Side-chain changes in a nanobody against EspG

The target is the ESX secretion-associated protein EspG from Mycobacteriaceae: MITDKVAPIRHDVEPWFMSGFAFRCVWEALGLDNLPSPLSYRHRGRTYMSEVEADRTTVLARLRASLNPNRVRILEALRYPAYLLQGFGQIESGEVYRLLGVIGTTGYCAVITQDPSEQLIFGEDIQIIGCVNIDFPQVVLEALPSYEPGTRPRKEELLEDETPASALRDAKITGSILLSGSPEFTMDYQLLNADHLTLINVADDGAYVVNEGTKAFQIIPATVPNLMQVFKKIEKRQSEALAEKLSAAQADREFDALP

The starting binder is a nanobody (VHH) of 121 residues: EVQLVESGGGVVQPGRSLRLSCAASGFPISRYSMHWVRQAPGKGLEWIGNIDDDGSTEYNPSLKSLVTISRDDSTNTLYLQMNSLRAEDTAIYYCARSLGGKDNKWGLQYWGKGTLVTVSS

Predicted complex (target, then binder):
């Protein structure tokens, strides 16, 4: 059997690691309030707010000392997003999978994964990978679990005739990750008008992408070419709104730079 | 857009009954498999049961005599009826939409934020 693993993407930067608490401190330091879905954290082992504030001060001092140009670009992308991608689900081990992808208004991007916790509502340590916009789909693919592709032919149906649930009635699903993306979101980074797709793994078969639109759905073997095609199609569908945000942000910088 | 909002949690005395609701929007619940799951403090995630698009239900065998899942298609609302509540039923209860499939507790796509039930005298 030939595996369809994604080839490694060359990155100009190392992954940036921190605890969930450290990420919360960064988020607050950027002037942001609620953590973006699906990220979550718990800070343990403290009784008093003065202890939590001392920890925050220590964490921020260490983070500031470790900044470099790429990490600054990551923080700018997080603070000034043009596009958000949220991934949430469970993998075969039963562990919860969490991903946040951000395309910043500068065109620099961040792909964030968070280690699972024993409890569904919390995540543990954070990994951040920065990249340029063109690399974003491939960095997202590398952050997803690596599965063998499913062996069944692709299927496409109208939702008025069938649903993904009815089409998959006899499949034993062992893992499922919902990816949701949009250039439209609230001040608290909650998605509006998102596109959705789901990566599933089927026991004794392999992985599929379930792509559900407003009128129809597809179930497609999760080969590398098919995954890239789906991500690029979603990016193209939303690219007009994203391009408008990037152009507006550039115009604002040029205006603010006038004498 | 798909949204699930649980309600009806709170503090309840042992032996009493409680009904939880899950208001769904962005899709018709009658077309999907809908699930209830819970997590008690310090425990793993526990599947409670589901109701499929054809209206059939399946339950965790250890809870089968204590719970009933139903839905109201006209209000797009999923329900969990729990009877004879015990202290070990204290948990955060979540509703979720599934892709379907056999043993489909792994295929949960969309999750609510949960509602806390505390069984306490």
């Amino acid at each position: 059997m030939i595996t369809d693993k994604v080839a490694p993407i060359r990155h100009d930067v190392e992954p940036w690691f921190m605890s969930g608490f450290a990420f919360r401190c960064v988020w607050e330091a950027l002037g942001l309030d609620n953590l973006p879905s699906p990220l979550s954290y718990r800070h343990r082992g403290r009784t008093y707010m003065s202890e939590v504030e001392a920890d925050r001060t220590t964490v921020l001092a260490r983070l500031r000392a470790s900044l470099n140009p790429n990490r600054v670009r990551i923080l700018e992308a997080l603070r000034y997003p043009a596009y958000l991608l949220q991934g949430f689900g469970q993998i075969e081990s039963g562990e919860v999978y969490r991903l946040l992808g951000v395309i910043g208004t500068t065109g620099y991007c961040a792909v964030i994964t968070q280690d699972p916790s024993e409890q569904l509502i919390f995540g543990e340590d954070i990994q951040i990978i920065g990249c340029v916009n063109i690399d974003f789909p491939q960095v997202v693919l590398e952050a997803l679990p690596s599965y063998e592709p499913g062996t069944r032919p692709r299927k496409e149906e109208l939702l008025e005739d069938e649903t993904p649930a009815s089409a998959l009635r006899d499949a034993k699903i062992t893992g499922s990750i919902l990816l949701s993306g949009s250039p439209e979101f609230t001040m608290d980074y909650q998605l509006l008008n998102a596109d959705h797709l789901t990566l599933i793994n089927v026991a004794d078969d392999g992985a599929y992408v379930v792509n559900e639109g407003t009128k129809a759905f597809q179930i497609i073997p999760a080969t590398v070419p098919n995954l890239m095609q789906v991500f690029k199609k979603i990016e193209k569908r939303q690219s007009e709104a994203l391009a408008e945000k990037l152009s507006a942000a550039q115009a604002d910088r040029e205006f603010d730079a006038l004498p | 857009e798909v949204q699930l909002v649980e309600s009806g949690g709170g503090v309840v005395q042992p032996g009493r009954s409680l009904r939880l609701s899950c208001a769904a929007s962005g899709f018709p619940i009658s077309r999907y498999s809908m699930h209830w799951v819970r997590q008690a403090p310090g425990k793993g995630l526990e599947w409670i049961g589901n109701i499929d698009d054809d209206g059939s239900t399946e339950y965790n065998p250890s809870l089968k005599s204590l719970v009933t899942i139903s839905r109201d298609d006209s209000t797009n609302t999923l329900y969990l009826q729990m009877n004879s509540l015990r202290a070990e039923d204290t948990a955060i209860y979540y509703c979720a939409r599934s892709l379907g499939g056999k043993d489909n507790k792994w295929g949960l796509q969309y999750w609510g934020k949960g509602t806390l039930v505390t069984v306490s005298s």

Residues are numbered sequentially along each chain, not by an antibody scheme. The site on EspG combines a surface of strands, including F88, L178, T198, V210 and E212, with a stretch of loop and helix from L159 to I173 and loops around E92 and L120. The nanobody meets it with R31 and Y32 of CDR1, several CDR3 residues, and a framework patch that gathers around target L120.

All structures and outcomes here are computed, and none has been confirmed by experiment. Each variant makes one change to the best design so far, the incumbent, and is compared with it.

Y32S, in CDR1, is predicted to weaken binding greatly. The tyrosine hydrogen bonds to target E212, whereas with serine the nanobody cannot be placed reliably on the target. Serine keeps a hydroxyl but lacks the ring, so it is probably too small to reach this surface. The starting design remains the incumbent.

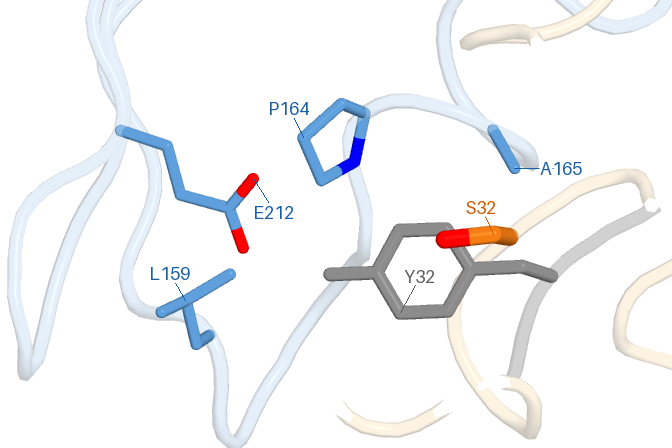
Binder change Y32S, with the old side chain in gray, the new one in orange, and target L159, P164, A165 and E212 in blue. The close-ups each come from a single predicted structure, whose polar contacts are dashed; the text follows the consensus of the predictions, so the two can differ.

L108Y, in CDR3, improves predicted binding and joins the incumbent. Leucine only grazes target S176, and tyrosine grazes both S176 and Q90. Elsewhere, binder L99 shifts its packing from target T198 to I173. The larger ring may alter how the loop settles, but such light contacts do not clearly explain the gain.

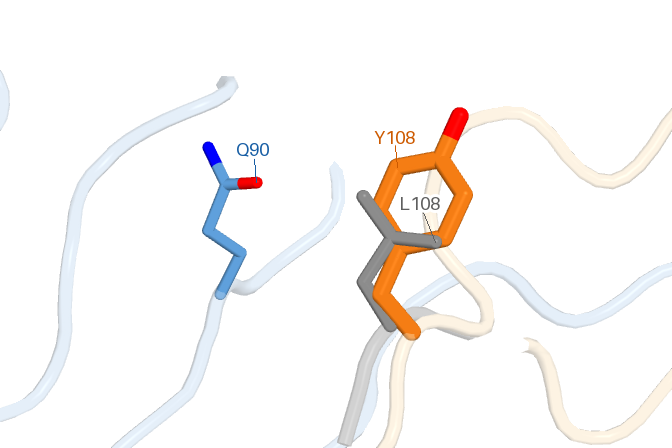
Binder change L108Y, shown with target Q90.

G100L, also in CDR3, is strongly disfavored by the calculation. Glycine lies just within reach of target A165, L168 and I173, and the leucine variant yields no trustworthy model of the complex. A residue with little contact does not necessarily have room to grow, and here a side chain may collide with the target. G100 stays.

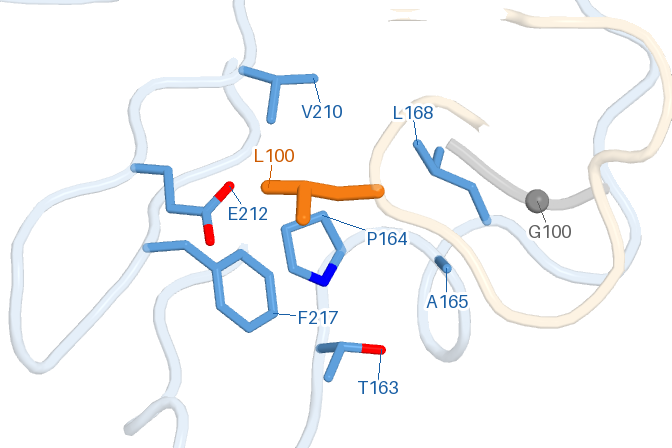
Binder change G100L laid onto the incumbent's pose, with target residues including A165, L168, V210 and E212.

With W106R in CDR3, the nanobody is predicted to bind far better. Tryptophan rests against target Q90, while arginine hydrogen bonds to the backbone of target E92 and lies along G94 and T174. A long, flexible side chain with a polar tip seems to suit this polar part of EspG better than a rigid ring does. The incumbent is now L108Y+W106R.

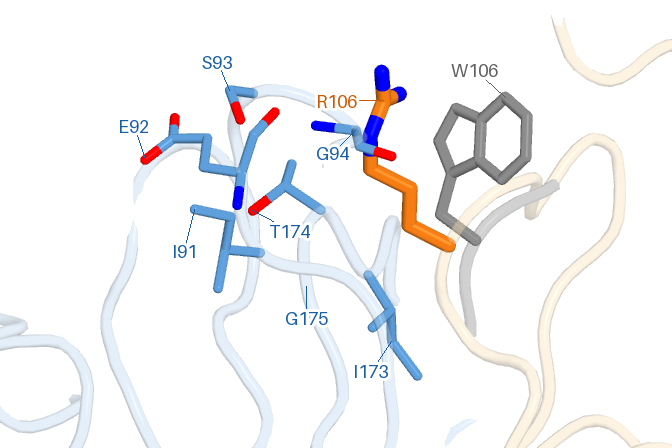
Binder change W106R, with target residues including E92, G94 and T174.

R106S, at the same position, reduces predicted binding. Serine makes a hydrogen bond to the backbone of target I173 but gives up arginine's contacts with target E92, G94 and T174. Polarity alone therefore appears insufficient, and reach probably matters too. Arginine is retained.

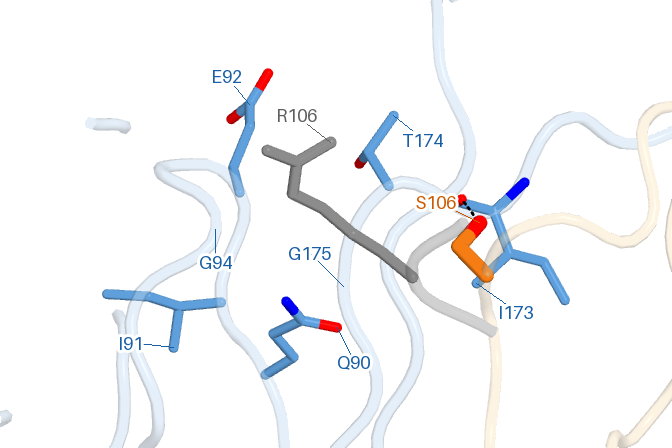
Binder change R106S, with target residues including E92, G94, I173 and T174.

The predicted effect of N104L, in CDR3, is negative. Asparagine sits against target I173, whereas leucine finds no consistent contact with EspG. Leucine might seem a natural partner for isoleucine, but asparagine may better support the loop shape that brings the two positions together. The change is dropped.

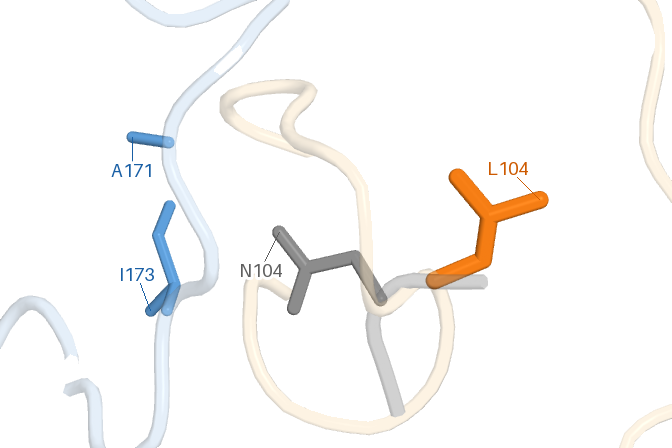
Binder change N104L, shown with target A171 and I173.

G100I is predicted to weaken binding sharply. In the incumbent, this CDR3 glycine brushes target A165 and L168, and with isoleucine no dependable binding arrangement emerges. Together with the leucine result, this suggests that the position either has little space or needs a backbone conformation that glycine adopts easily. The incumbent stands.

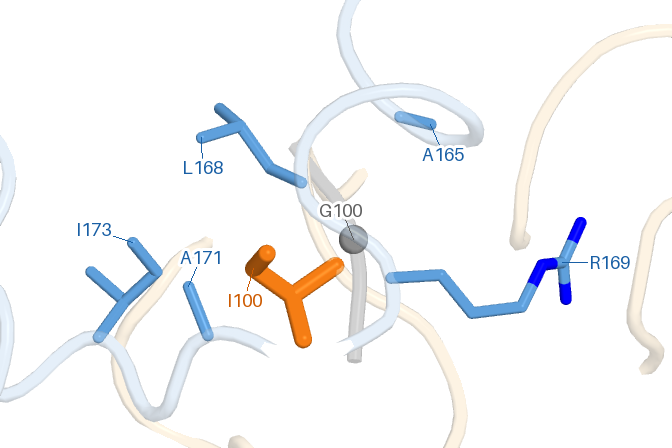
Binder change G100I, with target residues including A165, L168 and I173.

L99A, next door in CDR3, greatly reduces predicted binding. The incumbent's leucine nestles against target I173 and T198, and its backbone hydrogen bonds to that of A165. Alanine could in principle keep that bond, yet the nanobody's placement becomes uncertain, which points to the nonpolar side chain as an anchor. Leucine stays.

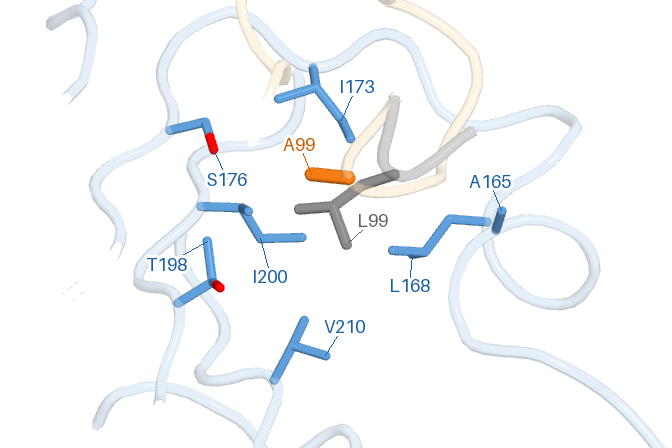
Binder change L99A laid onto the incumbent's pose, with target residues including A165, I173 and T198.

The calculation heavily disfavors Q109L, near the end of CDR3. Glutamine both touches target T198 and hydrogen bonds to it, while the leucine variant has no reliably modelled orientation. Leucine is similar in size but its side chain cannot hydrogen bond, so the missing amide is a likely cause. Q109 is kept.

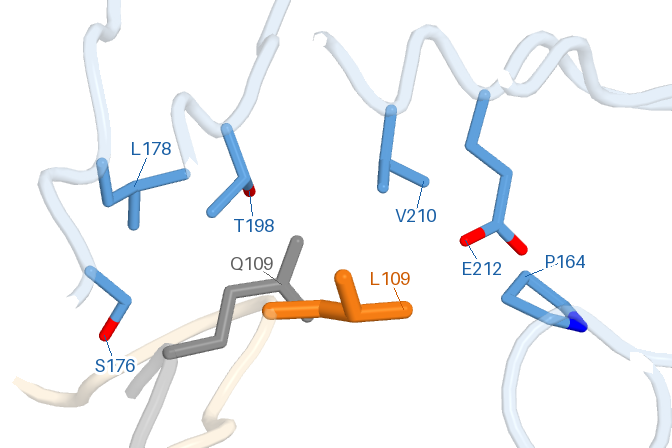
Binder change Q109L, with target residues including S176, L178 and T198.

L99V is predicted to bind worse. Valine preserves the backbone hydrogen bond to target A165 but contacts I200 and V210 in place of I173 and T198. New hydrogen bonds also link binder N104 to the backbone of target I173, and the backbone of binder Y108 to target S176. These apparently do not make up for the shorter side chain, and the variant is set aside.

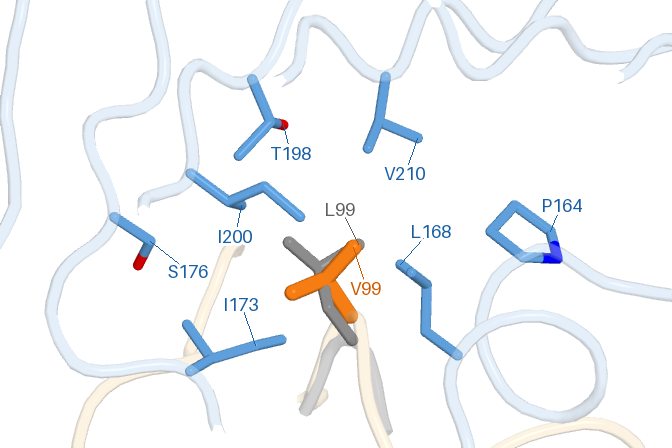
Binder change L99V, with target residues including I173, T198, I200 and V210.

For L99Y, the predicted effect is negative as well. Tyrosine keeps the backbone bond to target A165 and the contact with T198. It loses I173, but reaches P164, L168, V210 and E212 and hydrogen bonds to the last of these. The contacts alone do not explain the loss, though the ring may crowd a space better matched to leucine. L99 remains in the incumbent.

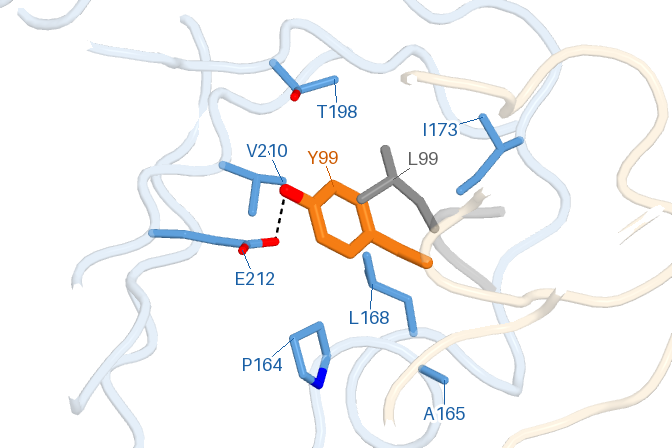
Binder change L99Y, with target residues including P164, L168, T198, V210 and E212.

Y32W, in CDR1, is predicted to strengthen binding. In the incumbent, tyrosine lies against target T163 and A165 and hydrogen bonds to E212. Tryptophan gives up that bond but covers T163, P164, A165 and E212, while binder L99 gains contact with target V210. Read alongside Y32S, this suggests that broad aromatic packing matters more here than the hydroxyl. Y32W is carried forward.

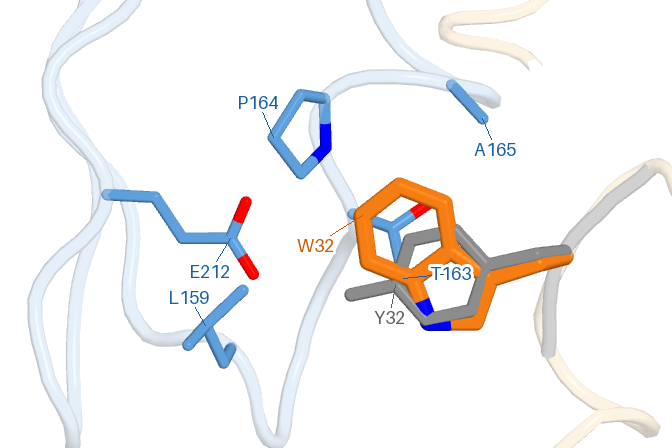
Binder change Y32W, with target residues including T163, P164, A165 and E212.

Predicted binding is much reduced by Y110L, at the end of CDR3. Tyrosine leans on target L178, whereas leucine only skims target F88. Binder V2 picks up target H196, but binder W32 loses target T163 and A165, and binder I92 loses target I121. Such scattered losses suggest that the ring helps seat the whole nanobody. Y110 is retained.

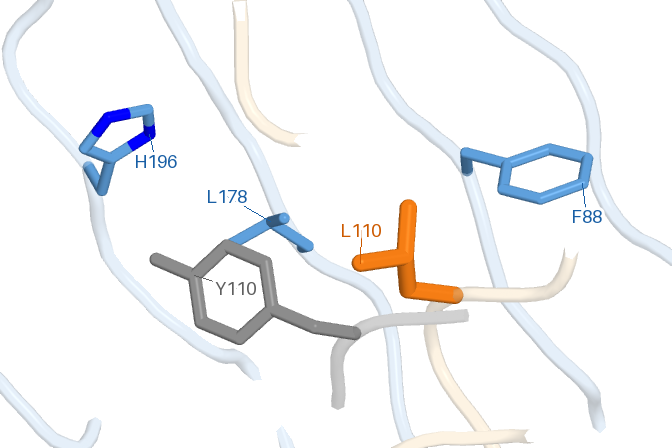
Binder change Y110L, shown with target F88, L178 and H196.

R31A, in CDR1, has a large negative predicted effect. Arginine hydrogen bonds to the backbone of target L159 and rests on T163, while alanine holds no lasting contact. Binder W32 also loses its packing against target T163 and E212, and binder L99 loses target V210, so arginine probably steadies the surrounding interface. The incumbent is unchanged.

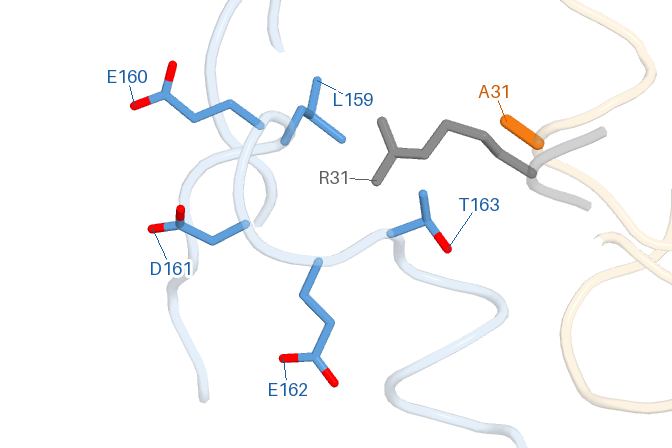
Binder change R31A, shown with target residues L159 through T163.

The best design overall is Y32W+W106R+L108Y, which is predicted to bind far better than the start: EVQLVESGGGVVQPGRSLRLSCAASGFPISRWSMHWVRQAPGKGLEWIGNIDDDGSTEYNPSLKSLVTISRDDSTNTLYLQMNSLRAEDTAIYYCARSLGGKDNKRGYQYWGKGTLVTVSS

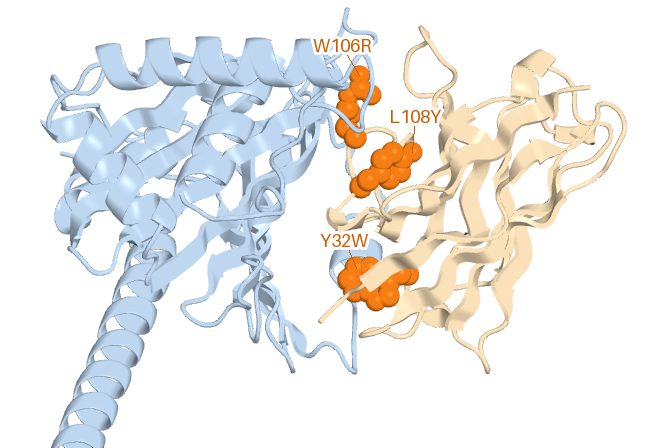
The whole final complex, with the target in pale blue, the binder in pale orange, and the side chains that differ from the start as orange spheres.

Against this site, the predictions favor a CDR1 with arginine at position 31, reaching the backbone of target L159, and a large aromatic at 32, where tryptophan spreads over target T163, P164, A165 and E212. In CDR3 they favor a medium-sized nonpolar side chain at 99, with leucine against target T198 and V210, followed by glycine at 100 and asparagine at 104. Glutamine at binder position 109 supplies a hydrogen bond to target T198, and tyrosine is preferred to leucine at both 108 and 110. Binder position 106 does best with a long polar side chain. In the final model its arginine lies along target Q90, G94 and T174 and pairs backbone to backbone with S176, so its benefit may not depend on the earlier bond to target E92.

Other modelled contacts support the interface, though no variant tests them. Binder D53 and R97 form salt bridges with target R169 and E212, respectively, and the backbone of binder G101 and K102 bonds to that of target L168, R169 and A171. Framework residues Q39, L45, Y94 and W111 surround target L120.

The predictions argue against shrinking binder positions 31, 32, 99 or 106, adding bulk at 99 or 100, and replacing the amides at 104 and 109 with leucine. They favor side chains matched in size and polarity to their own patch of EspG over those that simply touch more of it.